User: The target is a bacterial YCII-related domain-containing protein.

Target sequence: MFIVLLKFSDNKAKASEYMDSHNAWIKKGFDDDVFLLVGSIEPGAGGSVIAHNSTLEEIQSRVNDDPFVSEDVVKAEIIEISPKKADERLSFLLA

Starting binder: SGYYFFGFPGGMELIKLALAKAKRERLEFKDKAEARAWLKPLAEKFLRENGQERVIESEYFEDLVDIYANYFRRKYQEILAQ

Modelled complex:
Amino acid sequence: MFIVLLKFSDNKAKASEYMDSHNAWIKKGFDDDVFLLVGSIEPGAGGSVIAHNSTLEEIQSRVNDDPFVSEDVVKAEIIEISPKKADERLSFLLA
Amino acid sequence: SGYYFFGFPGGMELIKLALAKAKRERLEFKDKAEARAWLKPLAEKFLRENGQERVIESEYFEDLVDIYANYFRRKYQEILAQ
């Protein structure tokens, strides 16, 4: 599983131009059953994604397709997690 | 829908509310600065009402206002062009 952090970068002023396509990118991640959760990094530092059903190479390629990433609106950090123990509601992550 | 939450939760809901208000009041904005000045207090009110005052106090707030004001103005101009 992966945690993806999307933090403002040098071209953050361009965010407004790519907001609709970035939202479409988020929808596609959920539609593909890759994204589990999207949230804000408090207090306004950026966005975050929790993802599964992907290899590191596949999630890196997907993240690079985000218009915010490709236009340097944000920098992406991908943290790969190998789940070892989970709450029963998240036991599917252990498979 | 307001599915995305980059910056702060409900930012797209703020945009929906702002567009509805501007349309109802038949507002016109001369430039980006005028639209930004109109939106900023609405964003502050929205954040306070949703318990997100920390965002207003953060180093990111002015950038978030710029981003949402530019997005708001573009969407509003599209509405007026219809």
């Amino acid at each position: 599983m992966f945690i993806v952090l999307l933090k403002f970068s040098d071209n953050k002023a361009k965010a407004s131009e790519y907001m609709d396509s970035h939202n479409a990118w988020i929808k596609k991640g959920f539609d593909d059953d890759v994204f589990l959760l999207v949230g804000s990094i408090e207090p306004g530092a950026g966005g975050s994604v929790i993802a599964h059903n992907s290899t590191l190479e596949e999630i890196q390629s997907r993240v690079n397709d985000d218009p915010f990433v490709s236009e340097d609106v944000v920098k992406a950090e991908i943290i790969e997690i190998s789940p070892k123990k989970a709450d029963e509601r998240l036991s599917f992550l252990l498979a | 829908s307001g599915y995305y939450f980059f910056g702060f939760p409900g930012g797209m809901e703020l945009i929906k509310l702002a567009l509805a208000k501007a349309k109802r009041e038949r507002l016109e904005f001369k430039d980006k600065a005028e639209a930004r000045a109109w939106l900023k207090p609405l964003a502050e009110k929205f954040l306070r009402e949703n318990g997100q005052e920390r965002v207003i106090e953060s180093e990111y707030f002015e950038d978030l206002v710029d981003i949402y004001a530019n997005y708001f103005r573009r969407k509003y101009q599209e509405i007026l062009a219809q």

Every outcome here reflects a computed picture of the interface rather than an experiment.

What does P9F/L27K do to the binder?

Reply: Pro9 rests on target Ser40, while Leu27 has no lasting contact. The pair is predicted to be neutral and is not kept. Neither new residue engages the target steadily, so the proline's contact seems dispensable.

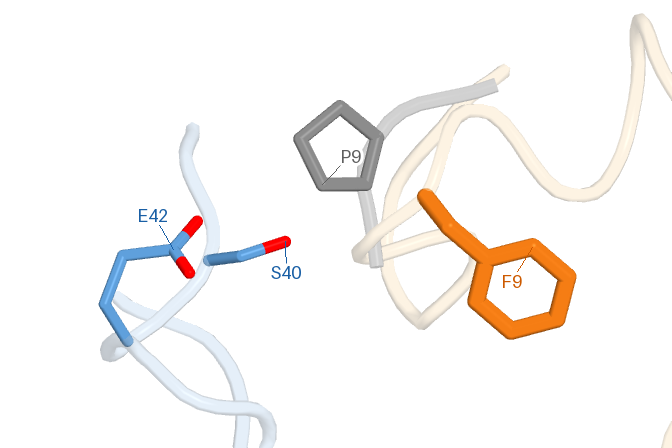
P9F near target Ser40 and Glu42, with the old side chain gray, the new one orange and target residues blue. Each close-up shows one of several predicted models, with close polar atoms joined by dashes; the discussion ignores those that don't recur across predictions.

User: What about F6I/Y71N?

Reply: Loop residue Phe6 sits in a hydrophobic pocket of target Leu6, Phe8, Gly46, Gly47, Phe68 and Val74. Tyr71, on helix 4, lies against target Ser16 and Met19 and hydrogen-bonds to Asp20. Predicted affinity falls sharply, and no reliable binding pose emerges. Losing tyrosine's broad contact may contribute, but neither edit is isolated.

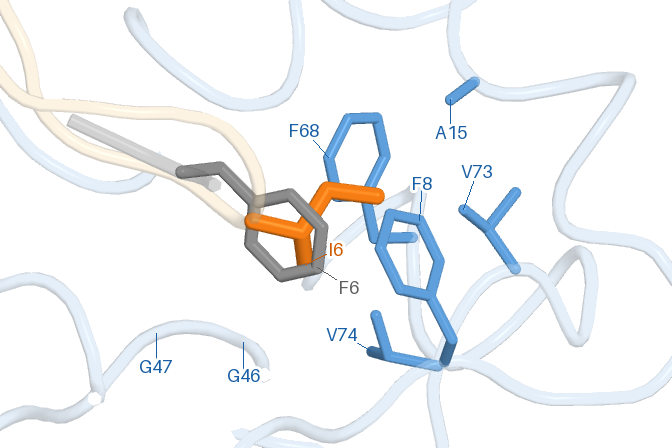
F6I among target Phe8, Gly46, Phe68 and Val74.

User: And F6Y/D63E/Y68V?

Reply: Phe6 fills the pocket, Asp63 forms a salt bridge with target Lys12, and Tyr68 covers target Met19. This variant is predicted to bind more weakly. Its placement is uncertain, though a buried hydroxyl or reduced cover for Met19 could be costly.

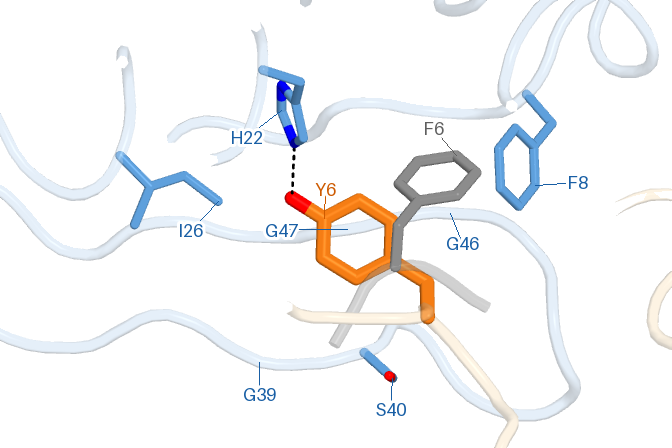
F6Y near target Phe8, His22 and Gly46.

User: How does Y4G/F5S fare?

Reply: Tyr4 leans on target His22, Asn23 and Ile26, while Phe5 grazes target Gly39 and Ser40. Predicted affinity rises, making this the best design so far. Gly4 keeps little contact, but the backbones of binder Ser5 and Gly7 now hydrogen-bond to target Ser40 and Gly46, respectively. Shedding the bulky rings probably lets the loop settle closer.

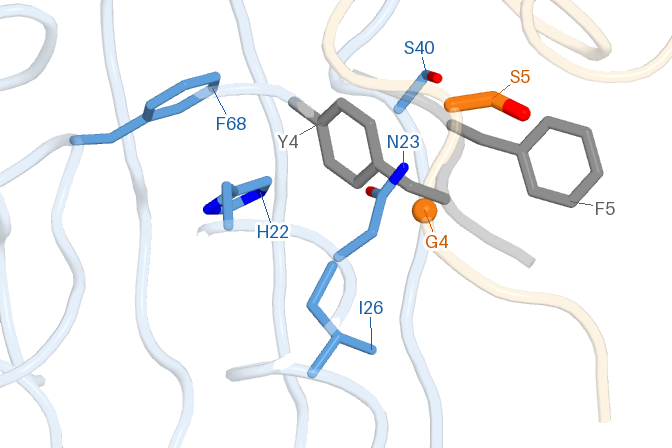
Y4G/F5S beside target His22, Asn23, Ile26 and Ser40.

User: Building on that, what does P9N/V55T do?

Reply: Pro9 touches target Ser40, and Val55, on helix 3, touches target Pro43. The edits are predicted to destabilize the complex. Thr55 keeps its contact and binder Gln52 gains a hydrogen bond to target Glu42, but both new loop bonds disappear. Proline's rigidity may help hold this loop shape.

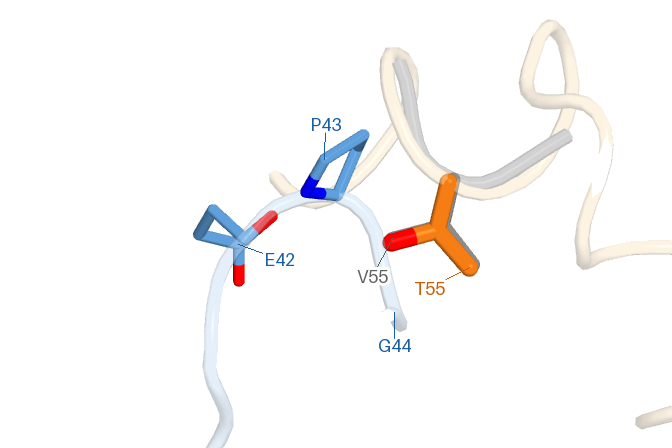
V55T beside target Glu42, Pro43 and Gly44.

User: What happens with F8I/Y60F?

Reply: Binder Phe8 skims target Ser40, and Tyr60 lies on target Phe8, Gly44 and Ala45. Predicted affinity is about unchanged, so neither edit is kept. Ile8 stays peripheral and Phe60 covers the same patch, suggesting the hydroxyl matters little.

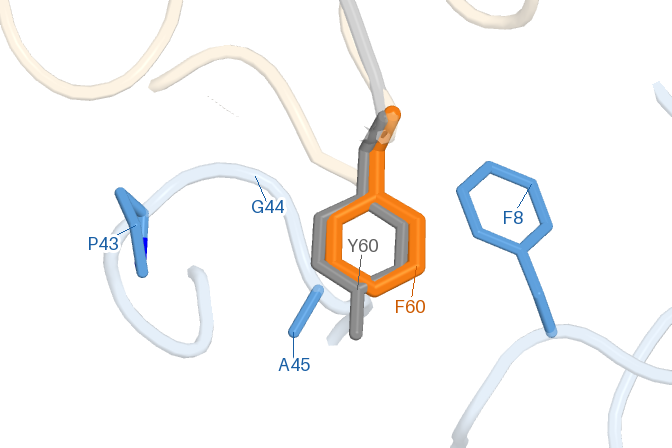
Y60F against target Phe8, Gly44 and Ala45.

User: And S58R/I67V?

Reply: Ser58 hydrogen-bonds to the backbone of target Pro43, and Ile67 nestles against target Phe8 and Ala15. The pair is predicted to be strongly deleterious, with no dependable pose. Arginine may crowd the target's loop, or valine may leave a hydrophobic gap.

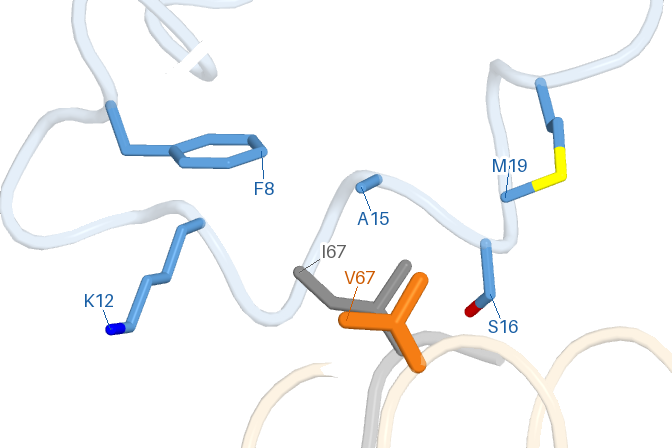
I67V near target Phe8, Ala15 and Met19.

User: What about Y3R/L64F?

Reply: Tyr3 contacts target Asn23 and Lys27, and Leu64 contacts target Phe8 and Gly44. Predicted affinity falls. Neither replacement holds a contact, and binder Ser5, Gly7 and Ser58 lose their hydrogen bonds, suggesting the binder shifts.

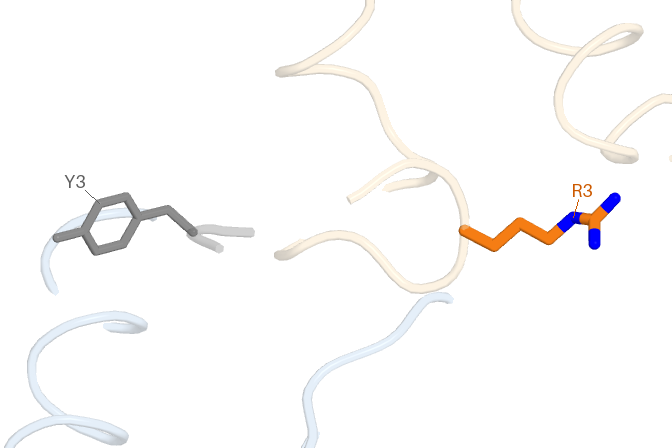
Y3R, with the old binder laid onto the new pose and no target residue close enough to draw.

User: How about Y3W/R54M/D63Q?

Reply: Tyr3 lies on target Asn23 and Lys27, Arg54 brushes target Pro43, and Asp63 pairs with target Lys12. The variant is predicted to bind far more weakly. Yet Trp3 meets target Ile26 and Lys27, Met54 meets target Glu42 and Pro43, and Gln63 hydrogen-bonds to Lys12. The lost salt bridge may matter, but the contacts don't explain so large a drop.

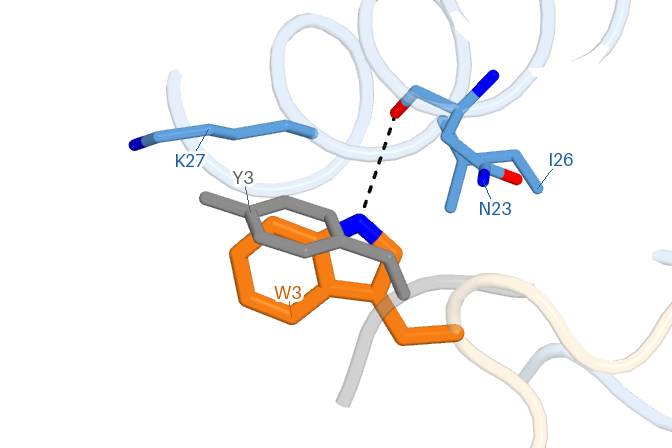
Y3W beside target Asn23, Ile26 and Lys27.

User: What does F6S/R54L do?

Reply: Phe6 occupies the pocket, while Arg54 only just reaches target Pro43. Together the edits are predicted to be harmful. Leu54 stays marginal, Ser6 scarcely meets target Phe8 and Phe68, and both loop hydrogen bonds go. Serine is probably too small and polar to anchor the loop.

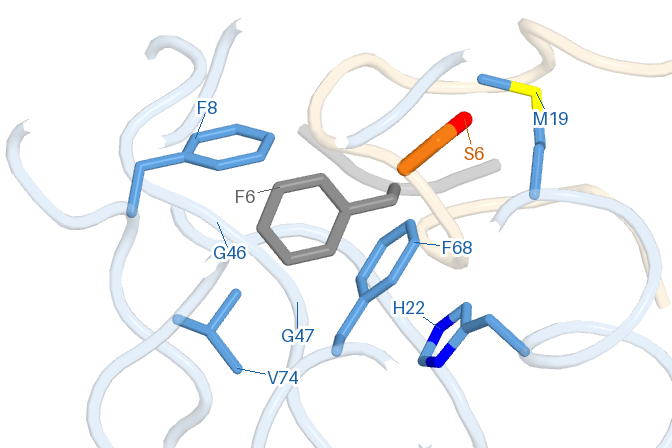
F6S among target Phe8, Met19, Phe68 and Val74.

User: And F8M/R74M?

Reply: Binder Phe8 grazes target Ser40, and Arg74 grazes target Ser16 and Glu17. This pair is predicted to stabilize the complex and becomes the best design so far. Met8 remains peripheral, while Met74 settles against Ser16. That added packing may help, though either edit could be responsible.

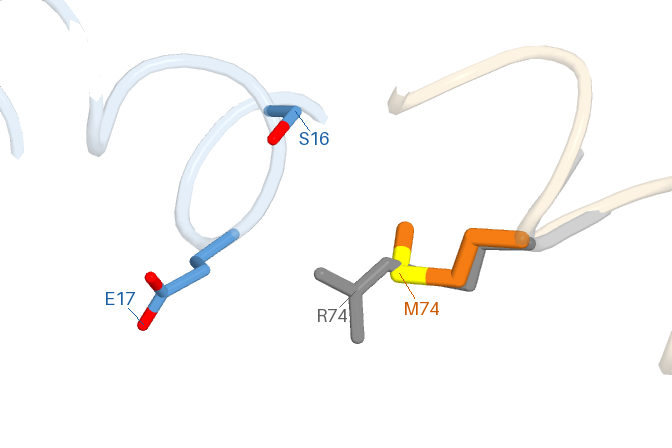
R74M beside target Ser16 and Glu17.

User: From there, what about M8H/Q52Y/R54H?

Reply: Met8 and Gln52 lightly touch target Ser40 and Glu42, respectively, and Arg54 now forms a salt bridge with Glu42. The variant is predicted to be deleterious. His8 and Tyr52 add little contact, His54 offers a hydrogen bond instead of the bridge, and binder Ser5 and Ser58 lose their hydrogen bonds. Mostly uncharged, histidine may be a poorer partner for glutamate.

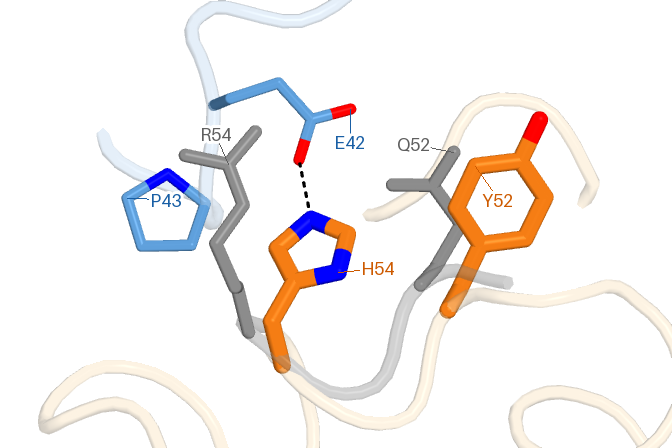
Q52Y/R54H near target Glu42 and Pro43.

User: How does Q52S/D63N/Y68E fare?

Reply: Gln52 skims target Glu42, Asp63 pairs with target Lys12, and Tyr68 covers target Met19. Predicted affinity falls. Ser52 stays marginal, Asn63 touches Lys12 without a salt bridge, and Glu68 has no stable contact. Lost charge pairing and lost hydrophobic cover are both plausible causes.

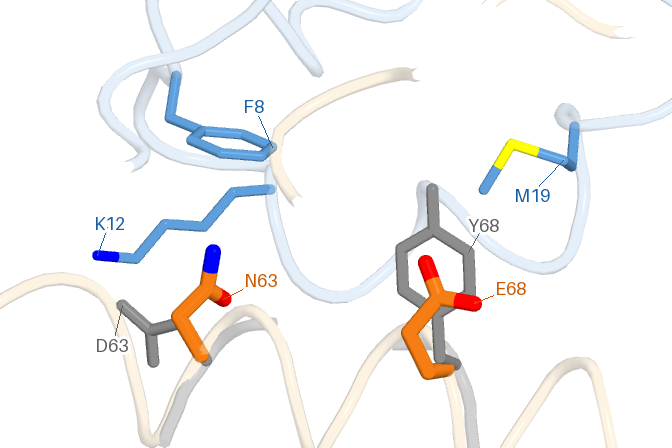
D63N/Y68E near target Phe8, Lys12 and Met19.

User: What happens with F6I/Q52K/V55T?

Reply: Phe6 fills the pocket, Gln52 skims target Glu42, and Val55 rests on target Pro43. The variant is predicted to bind more tightly and is now the best design so far. Ile6 contacts target Phe8, Met19, Gly46 and Phe68, Lys52 forms a salt bridge with Glu42, and Thr55 hydrogen-bonds to Pro43's backbone. The polar links may add grip while isoleucine keeps the pocket occupied. F6I and V55T each appeared in a losing variant earlier, so the accompanying edits seem to matter.

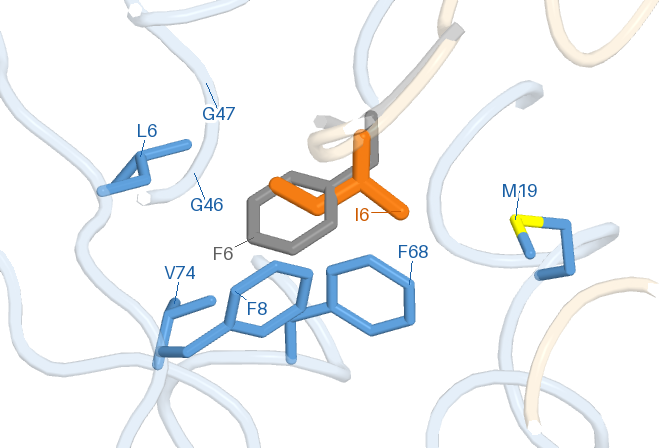
F6I among target Phe8, Met19, Gly46 and Phe68.

User: On that design, what does M8Q/K52N do?

Reply: Met8 brushes target Ser40, and Lys52 pairs with target Glu42. Predicted affinity falls steeply. Both replacements make only glancing contacts, binder Ser5 loses its hydrogen bond, and binder Ile6 and Tyr68 leave target Met19. Removing the salt bridge may loosen the whole fit, though M8Q could contribute.

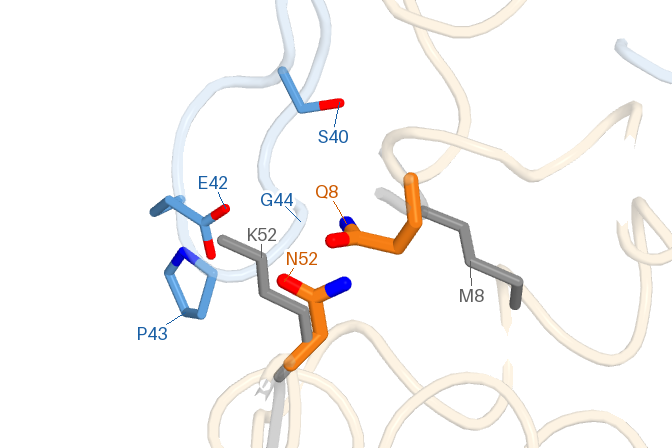
M8Q/K52N near target Ser40, Glu42, Pro43 and Gly44.

User: And I6E/Y60F/K75L?

Reply: Ile6 holds the pocket, Tyr60 covers target Pro43, Gly44 and Ala45, and Lys75 forms a salt bridge with target Asp20. The edits are predicted to be very harmful, leaving no trustworthy pose. Y60F was part of a neutral variant, so burying a charge at position 6 and removing the bridge are likelier causes.

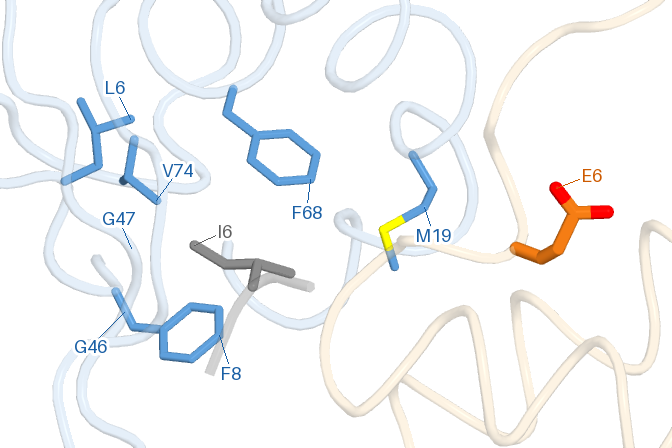
I6E, with the variant laid onto the earlier design's pose, among target Phe8, Met19 and Phe68.

User: Which design is best overall?

Reply: The one carrying Y4G/F5S/F6I/F8M/Q52K/V55T/R74M, which is predicted to bind far more tightly than the start, with a confidently modelled interface.

Final binder: SGYGSIGMPGGMELIKLALAKAKRERLEFKDKAEARAWLKPLAEKFLRENGKERTIESEYFEDLVDIYANYFRMKYQEILAQ

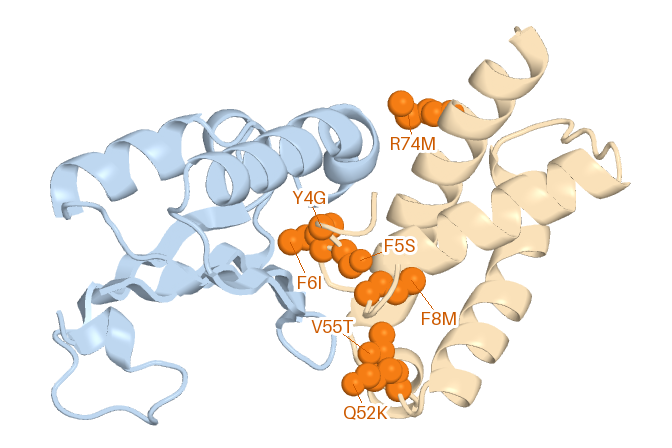
The final complex, with the target pale blue, the binder pale orange and side chains that differ from the start as orange spheres.

User: What does this target want from a binder?

Reply: Because the edits came in groups, individual roles are inferences. The predictions favor a hydrophobic anchor, isoleucine or phenylalanine, at binder position 6. Small residues at 4 and 5 appear to let that loop's backbone bond to target Ser40 and Gly46, with binder Tyr3 resting on target Lys27.

Along helix 4, they favor an aromatic ring at 60, Leu64 and Ile67 against target Phe8, Tyr68 and Tyr71 over target Met19, and Met74 on target Ser16. Complementary charges surround this core: Asp63 for target Lys12, Lys75 for target Asp20, and Lys52 and Arg54 for target Glu42. Nearby, Thr55 bonds to the backbone of target Pro43.

The predictions argue against polar or charged residues in the pocket, removing those salt bridges, shrinking the helix's hydrophobic contacts, or adding bulk at binder positions 58 and 64.